Antibody Fv design against a Eubacteriales helix-turn-helix transcriptional regulator

Target sequence (residues cited without a prefix): MISYKPLWKLLIDHNMTKTDLQRAIKCSSNTIGKMTRGETISMKNLIEICELFNCQLSDIAIIENDKKIIEND

Starting Fv (H: heavy, L: light, each numbered sequentially): VH: QVQLQQPGAELVKPGASVKLSCKASGYTSIRYVMNWVKQRPGQGLEWIGNIYVHFLFINYNERFKSKATLTVDTSSSTAYMQLSSLTSDDSAVYYCARQEQRNLEGFYWGQGTLVTVSA VL: EIVMTQAAPSVPVTPGESVSISCRSSKSLLLSTGNNELYWFLQRPGQSPQLLIYRATERASGVPDRFSGSGSGTAFTLRISRVEAEDVGVYYCLQMSVLQDTFGAGTKLELK

This is the structural model for those sequences.
């Protein structure tokens, strides 16, 4: 399962919101929504994010083990 | 090898505006950040702002938000900074400084434009 | 705003000696990527600045190996071993960790 938790932390590092990211790379709100839900997005979008922050793919997304996903109600 | 060309000097009157240019030559792309930096005679470097050219994403130092406007013409590989409502405090050397987004050691400076605001 | 402090405004040195120039930041420059967004520049008399060190420790192409950068978080050092006459000038640190970049005030390296 893909996680964008590294990206959200990187936004905090830069004092950016998700809306700021959308405006900076000019992606759709659907793309932001997919990342928020842990869904895949295009490799082009991933490359643009890495270029904005001058970082690597592993700096913005990781693969998490499914057994660690425990949600409280 | 990117080279940045800036006019050597600009003499301007108080209250006027000036638009400083920074033209890139050599191999260039739009995947760079153009920074603008002020240096008064005998003083240190002061960051004015930058523009992420590929993204058209602009950031300003709060102290320069009402003074400087950053733009770019990608077709001519030229970045611009307009300084408005000039006063003697604006007399300084203004550098453009370009950082490549795909090669961090690619960080190039123009020779600077000396702006003199004469009463 | 992140404040960058270079405590020494000038450092006298004899050619052949080693010197260290310090730079401190008011907030950590260490990003979640593991990178420190700290850059060192030299401005020789009458010249434009030039990049020496990027991301705290990486020497730019063409910079002599007597220049080295170290540090992490809030404290950074530029070391110059075997100082030469061409090393005279003002050394600036720059943070690029947030969207508001900030220079230190500079440290002038002077020959005795």
């Amino acid at each position: 399962m893909i996680s964008y938790k590294p990206l959200w932390k990187l936004l905090i590092d830069h004092n950016m919101t998700k809306t700021d990211l959308q405006r900076a790379i000019k992606c759709s709100s659907n793309t932001i929504g997919k990342m928020t839900r842990g869904e895949t997005i295009s490799m082009k979008n991933l490359i643009e994010i890495c270029e904005l922050f001058n970082c690597q793919l592993s700096d913005i997304a990781i693969i998490e083990n499914d057994k660690k996903i425990i949600e409280n109600d | 090898q990117v080279q940045l060309q800036q006019p050597g000097a600009e003499l301007v009157k108080p209250g006027a505006s000036v638009k400083l240019s920074c033209k890139a030559s050599g191999y260039t792309s739009i995947r760079y950040v153009m920074n603008w930096v002020k240096q008064r005679p005998g003083q240190g470097l002061e960051w004015i702002g930058n523009i992420y050219v590929h993204f058209l994403f602009i950031n300003y130092n709060e102290r320069f938000k009402s003074k400087a406007t950053l733009t770019v013409d990608t077709s001519s590989s030229t970045a611009y900074m307009q300084l408005s409502s000039l006063t003697s405090d604006d007399s300084a050397v203004y550098y453009c400084a370009r950082q490549e987004q795909r090669n961090l050691e690619g960080f190039y400076w123009g020779q600077g434009t000396l702006v003199t605001v004469s009463a | 705003e992140i404040v960058m402090t270079q405590a020494a405004p000038s450092v006298p040195v004899t050619p052949g000696e080693s010197v260290s120039i310090s730079c401190r930041s008011s907030k950590s420059l260490l990003l979640s990527t593991g990178n420190n967004e700290l850059y060192w520049f030299l401005q020789r008399p009458g010249q434009s600045p030039q990049l020496l060190i990027y991301r705290a420790t990486e020497r730019a192409s063409g910079v002599p190996d007597r220049f080295s950068g170290s540090g992490s978080g809030t404290a950074f050092t530029l070391r110059i071993s075997r100082v030469e006459a061409e090393d005279v000038g003002v050394y600036y640190c720059l943070q690029m960790s947030v969207l508001q970049d900030t220079f230190g005030a500079g440290t002038k390296l002077e020959l005795k």

All structures and binding changes here are computed predictions, not measurements.

Candidate 1. From what the model says, swapping L: arginine 55 to tyrosine likely leaves binding about the same. The CDR-L2 arginine hydrogen-bonds to the backbone of Asn54, while tyrosine finds no lasting contact. The binder also docks differently, which obscures that bond's value. The parent sequence stays.

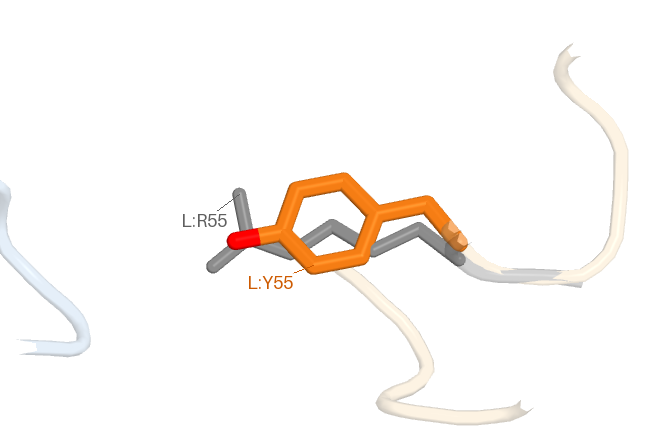
L: arginine 55 to tyrosine, old binder overlaid on the new pose; close-ups show old side chains gray, new ones orange and target residues blue, though none is near here. Each close-up shows one of several predicted models, with close polar atoms joined by dashes; a bond that most other predictions lack is treated as absent in the text.

Candidate 2. Swapping H: arginine 31 to tyrosine, H: tyrosine 52 to proline, H: phenylalanine 55 to leucine and L: leucine 31 to histidine is predicted to fall far short of the parent sequence. No reliable pose emerges. The swaps remove salt bridges to Glu48 and Glu51 and the CDR-H2 rings against Leu52, but their effects cannot be separated.

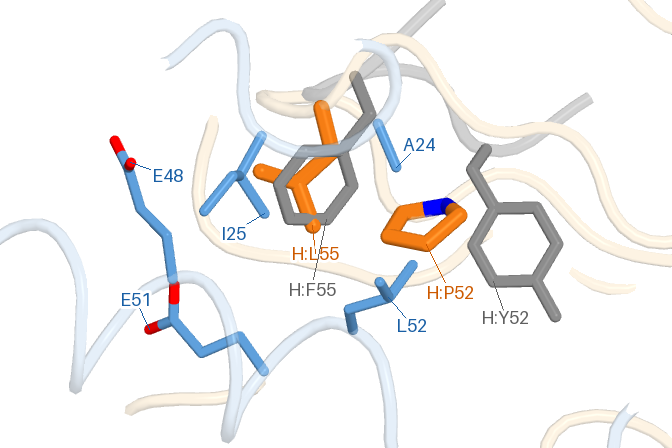
H: phenylalanine 55 to leucine and H: tyrosine 52 to proline, with Ala24, Ile25, Glu48, Glu51 and Leu52.

Candidate 3. Taken alone, L: serine 32 to arginine is expected to bind far less tightly. This CDR-L1 serine hydrogen-bonds to Asp13 through both backbone and side chain. Arginine could pair with aspartate, yet the pose becomes uncertain, perhaps because the site needs something small.

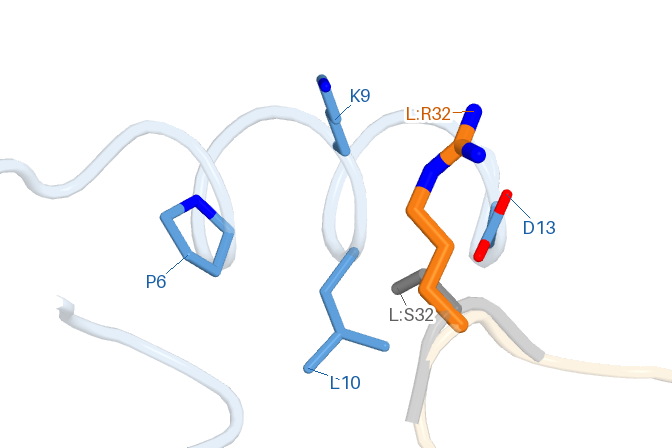
L: serine 32 to arginine, with Pro6, Lys9, Leu10 and Asp13.

Candidate 4. For H: glutamine 101 to proline, H: leucine 104 to alanine and L: serine 32 to leucine, predicted binding moves sharply downward. The original CDR-H3 residues touch Glu51 and Asn54, and the variant cannot be placed confidently. Losing the serine hydroxyl again may contribute.

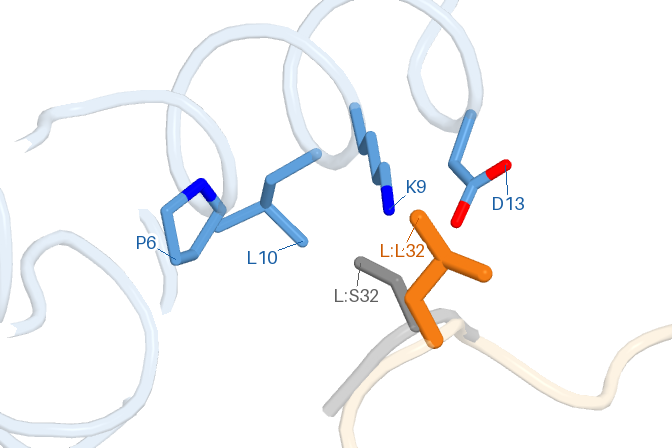
L: serine 32 to leucine, with Pro6, Lys9, Leu10 and Asp13.

Candidate 5. Swapping H: phenylalanine 55 to aspartate, H: leucine 104 to phenylalanine and L: leucine 31 to isoleucine seems, in the model, to bind much less strongly, with no dependable pose. H:Phe55 rests against Ala24, Ile25, Glu48, Glu51 and Leu52. Aspartate plausibly suits neither the nonpolar residues nor the acids, though the other swaps may matter too.

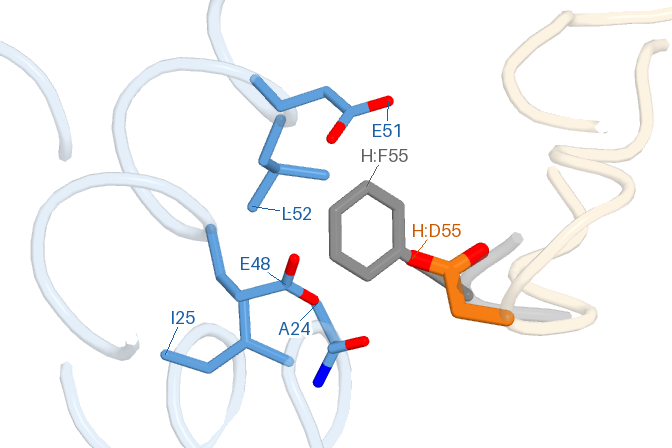
H: phenylalanine 55 to aspartate, overlaid on the earlier pose, with Ala24, Ile25, Glu48, Glu51 and Leu52.

Candidate 6. On this prediction, L: leucine 99 to asparagine makes little difference to binding. CDR-L3 packing on Met16 fades to a graze, and heavy-chain bonds to Glu48 disappear. Neighboring L:Val98 may compensate by reaching His14, Met16 and Leu52. The parent sequence stays.

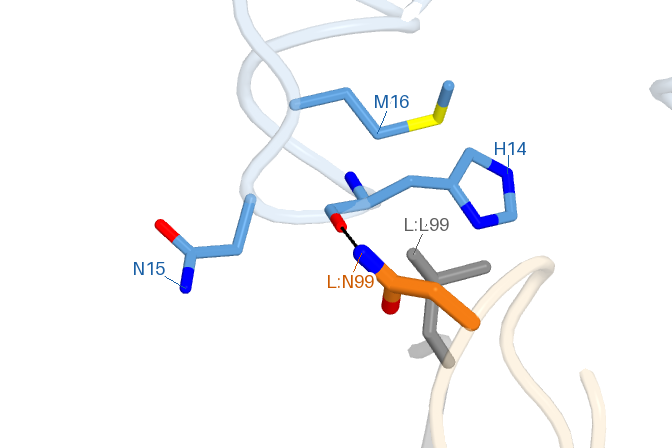
L: leucine 99 to asparagine, with His14, Asn15 and Met16.

Candidate 7. The model says that H: arginine 102 to tyrosine, L: leucine 31 to glutamine and L: threonine 33 to tyrosine likely diminish binding greatly. Previously, H:Arg102 pairs with Glu51, L:Leu31 lies against Asp13, and L:Thr33 meets Leu10 and Asp59. Disturbing both chains leaves no trustworthy pose and no identifiable cause.

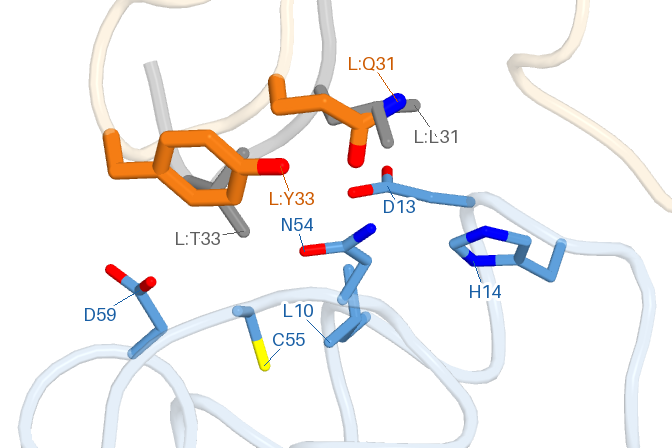
L: threonine 33 to tyrosine and L: leucine 31 to glutamine, overlaid on the earlier pose, with Leu10, Asp13, His14 and Asp59.

Candidate 8. The L: serine 97 to arginine variant is predicted to underperform the parent sequence badly. This CDR-L3 serine only brushes Asp13 and His14, so lost contacts hardly explain why the pose becomes unreliable. Arginine may crowd the interface or distort the loop.

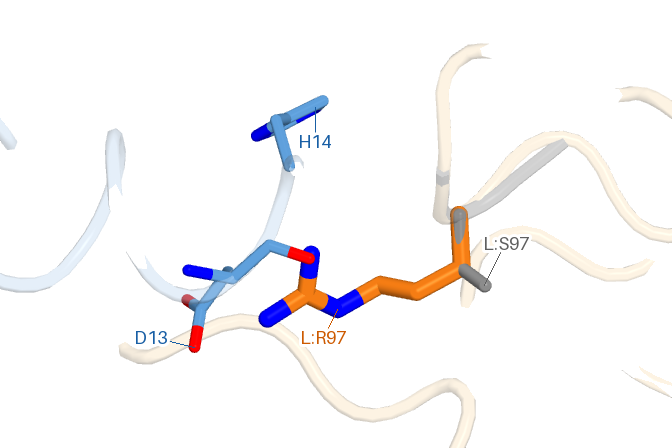
L: serine 97 to arginine, overlaid on the earlier pose, with Asp13 and His14.

Candidate 9. By itself, H: arginine 31 to asparagine is expected to bind less tightly. The CDR-H1 arginine forms salt bridges with Glu48 and Glu51, whereas asparagine holds no steady contact and the binder docks differently. These helical glutamates appear to favor a long, positive side chain.

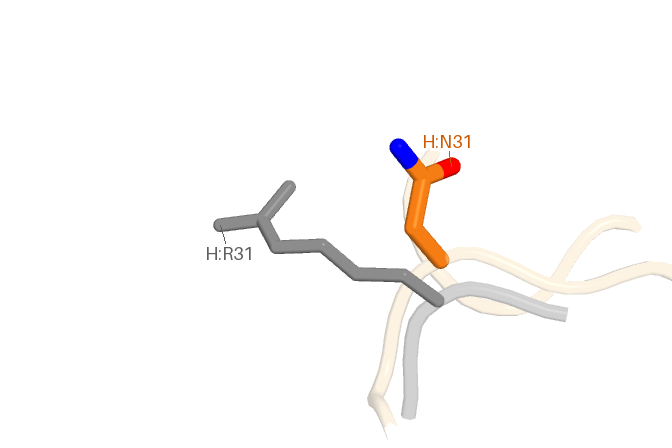
H: arginine 31 to asparagine, old binder overlaid on the new pose, with no target residue close enough to draw.

Candidate 10. For H: phenylalanine 55 to tryptophan, H: glutamine 101 to leucine and L: leucine 99 to methionine, predicted binding moves upward. Tryptophan keeps the old packing and the backbone bond to Lys26, and adds a hydrogen bond to Glu48. Methionine reaches beyond Met16 to Leu52 and Phe53. These gains may outweigh the lost glutamine hydrogen bonds and the lost H:Arg31 bridge to Glu48, though no swap is isolated. This becomes the parent sequence.

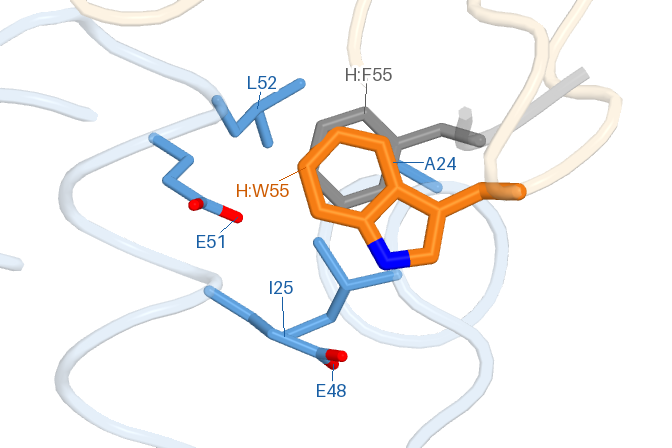
H: phenylalanine 55 to tryptophan, with Ala24, Ile25, Glu48, Glu51 and Leu52.

Candidate 11. Swapping H: leucine 104 to arginine, L: leucine 31 to glycine, L: threonine 33 to serine and L: arginine 55 to lysine appears, as modelled, to bind far less strongly. The pose shifts, bringing new hydrogen bonds to Asn54 and Asp59. However, glycine and lysine lose their predecessors' contacts, L:Ser32 releases Asp13, and H:Trp55 releases Lys26. The new bonds apparently cannot replace these anchors.

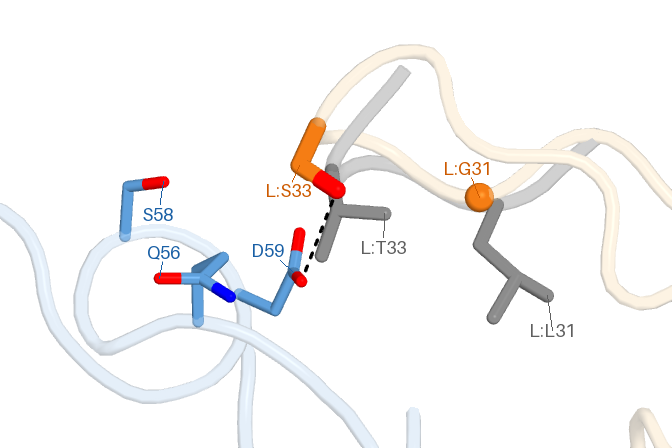
L: threonine 33 to serine and L: leucine 31 to glycine, old binder overlaid on the new pose, with Gln56, Ser58 and Asp59.

Candidate 12. On this prediction, H: arginine 102 to lysine makes binding weaker. Lysine forms a salt bridge with Glu51, which arginine only skims in the parent sequence. The contacts do not explain the decline.

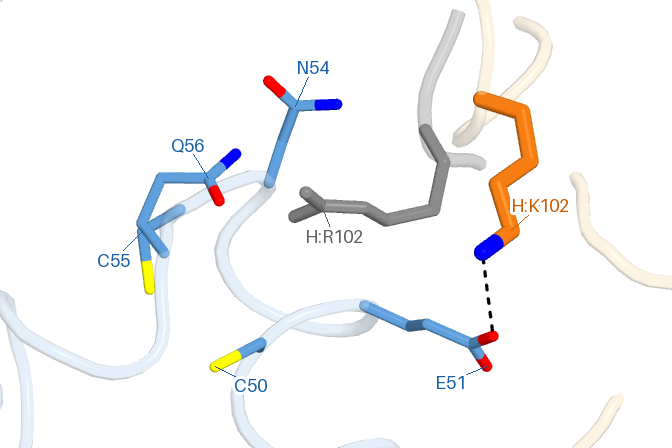
H: arginine 102 to lysine, with Cys50, Glu51, Asn54, Cys55 and Gln56.

Candidate 13. According to the model, L: threonine 33 to isoleucine, L: valine 98 to alanine and L: methionine 99 to tyrosine likely reduce binding severely. No convincing pose remains. The original CDR-L3 pair covers His14, Met16, Leu52 and Phe53, which a methyl and a rigid ring may fit poorly. The threonine swap could also contribute.

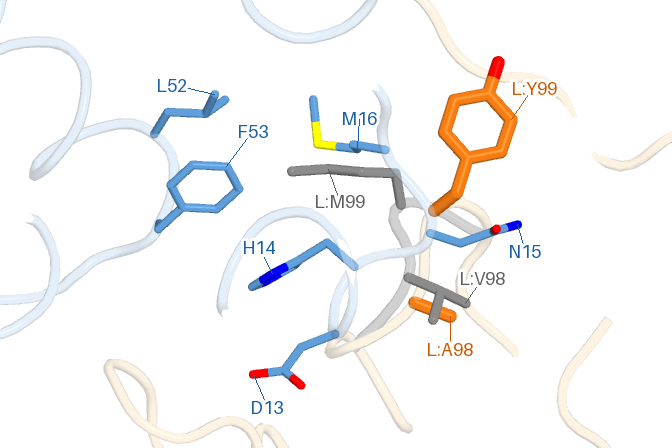
L: methionine 99 to tyrosine and L: valine 98 to alanine, overlaid on the earlier pose, with His14, Met16, Leu52 and Phe53.

Candidate 14. The variant with H: arginine 31 to methionine, H: tryptophan 55 to glycine and H: arginine 102 to isoleucine is predicted to trail the parent sequence by far. Its placement is uncertain. Removing both the broadly packed ring and the positive charges near Glu51 probably leaves the heavy chain little to hold.

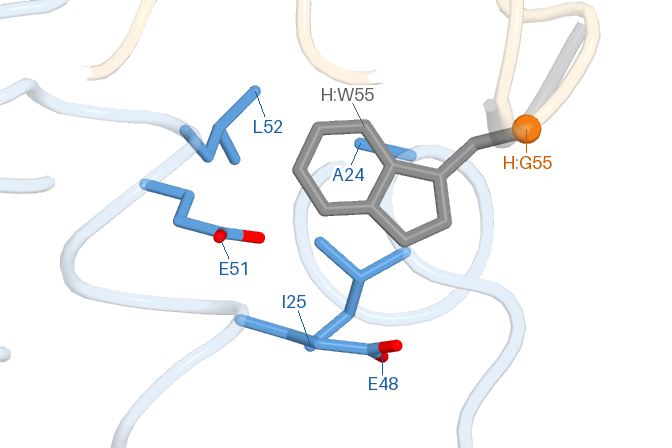
H: tryptophan 55 to glycine, overlaid on the earlier pose, with Ala24, Ile25, Glu48, Glu51 and Leu52.

Candidate 15. Taken alone, L: glutamine 100 to serine is expected to bind more tightly. Neither residue steadily touches the target, so the effect is probably indirect, perhaps through CDR-L3 shape. L:Val98 gains a backbone bond to His14 and packing on Met16. H:Trp55 gains packing on Lys26 but loses its Glu48 bond, and some Leu52 contact goes. This becomes the parent sequence.

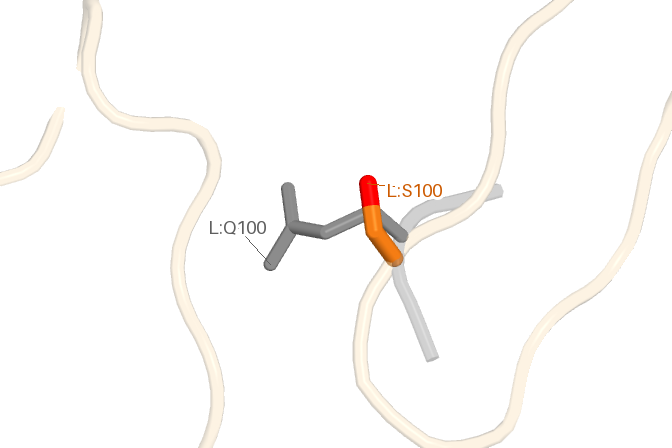
L: glutamine 100 to serine, with no target residue close enough to draw.

Candidate 16. For H: arginine 31 to serine, H: leucine 56 to glycine and L: methionine 99 to leucine, predicted binding moves downward. The Glu51 salt bridge becomes a hydrogen bond, a faint Lys26 contact vanishes, and L:Leu99 keeps Met16 but misses Asp20. Lost charge at H:31 would fit candidate 9, without being proven here.

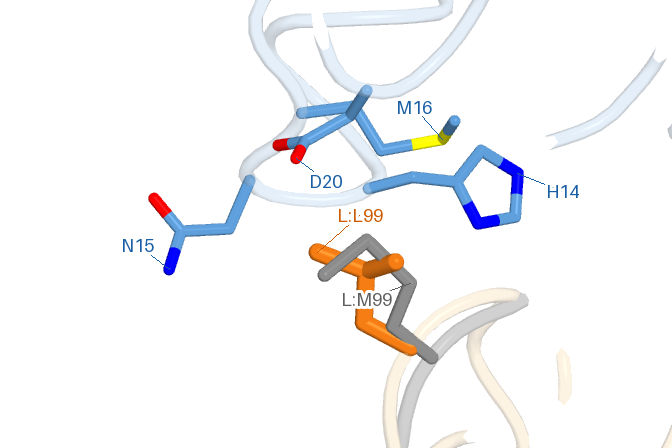
L: methionine 99 to leucine, with His14, Asn15, Met16 and Asp20.

Candidate 17. Swapping H: phenylalanine 57 to tyrosine, L: leucine 31 to isoleucine and L: serine 32 to methionine seems, by computation, to bind much less strongly. Tyrosine preserves packing on Arg23 and Ala24, but isoleucine loses Leu10 and His14. Methionine reaches Pro6, Lys9 and Leu10 while giving up the side-chain bond to Asp13. CDR-L1 is the likelier cause, although the H:Arg102 salt bridge, present in this parent sequence, also goes.

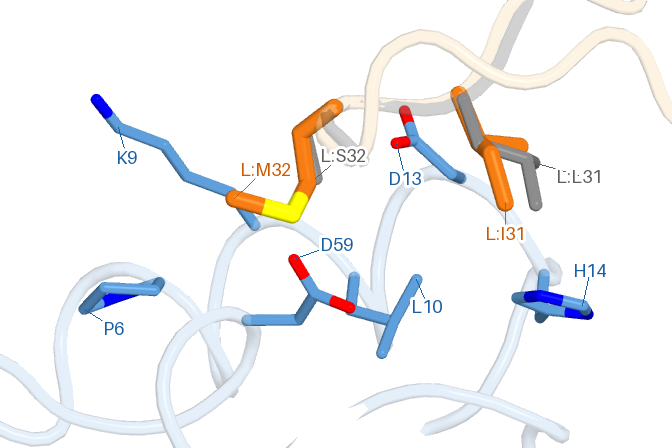
L: serine 32 to methionine and L: leucine 31 to isoleucine, with Pro6, Lys9, Leu10, Asp13, His14 and Asp59.

Candidate 18. On this prediction, H: arginine 31 to lysine, H: histidine 54 to lysine, H: arginine 102 to leucine and L: asparagine 35 to lysine make binding stronger. H:Lys31 keeps the Glu51 salt bridge, and H:Lys54 pairs with Glu48 and Glu51 where histidine only grazes Glu48. H:Leu102 trades its salt bridge for packing on Glu51 and Asn54 and a backbone bond to Asn54. L:35 makes no steady contact either way. Better-placed charge is a plausible explanation, but the swaps are carried forward together.

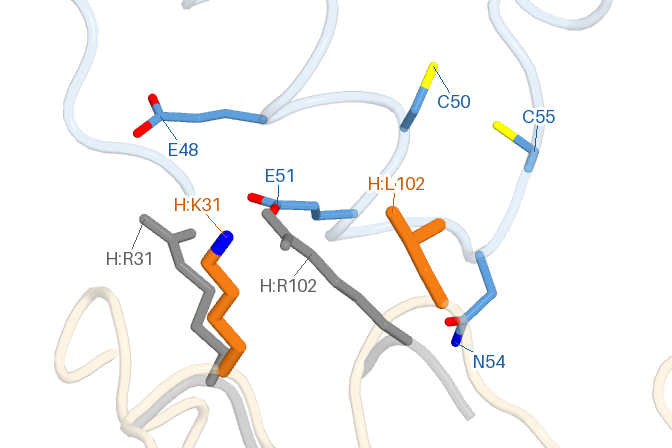
H: arginine 102 to leucine and H: arginine 31 to lysine, with Glu48, Cys50, Glu51, Asn54 and Cys55.

Candidate 18, which includes the swaps from candidates 10 and 15, is the best overall, with a confidently modelled interface and far better predicted binding than the start.

Final sequence: VH: QVQLQQPGAELVKPGASVKLSCKASGYTSIKYVMNWVKQRPGQGLEWIGNIYVKWLFINYNERFKSKATLTVDTSSSTAYMQLSSLTSDDSAVYYCARQELLNLEGFYWGQGTLVTVSA VL: EIVMTQAAPSVPVTPGESVSISCRSSKSLLLSTGKNELYWFLQRPGQSPQLLIYRATERASGVPDRFSGSGSGTAFTLRISRVEAEDVGVYYCLQMSVMSDTFGAGTKLELK

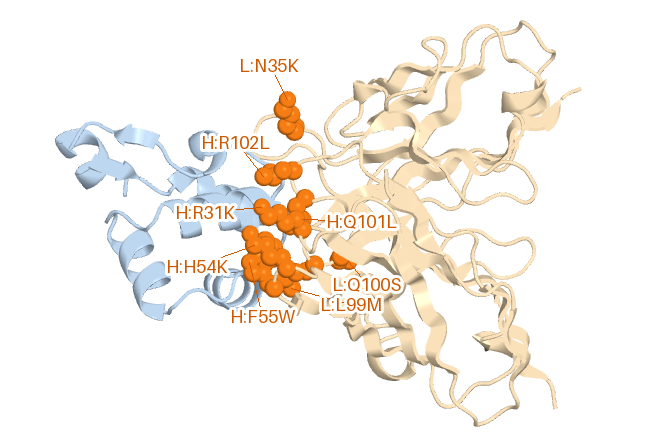
The final complex, target pale blue and binder pale orange, with side chains that differ from the start as orange spheres.

On the heavy chain, the predictions favor a large aromatic at H:55 against Ala24, Ile25 and Leu52, flanked by rings at H:52 and H:57. Long, positive side chains at H:31 and H:54 suit the Glu48 and Glu51 patch, while leucines at H:102 and H:104 cover Asn54.

On the light chain, they favor serine at L:32 bonding to Asp13, with L:Leu31 and L:Thr33 against Leu10. L:Val98 and L:Met99 supply nonpolar packing around Met16, although L:99 tolerates asparagine in the starting design. Serine is preferred to glutamine at L:100, outside direct contact.

The predictions argue against arginine at L:32 or L:97, losing the charge at H:31 and, less conclusively, shrinking H:55 or reshaping CDR-L1. An extra salt bridge is not enough to justify a swap, as lysine at H:102 shows.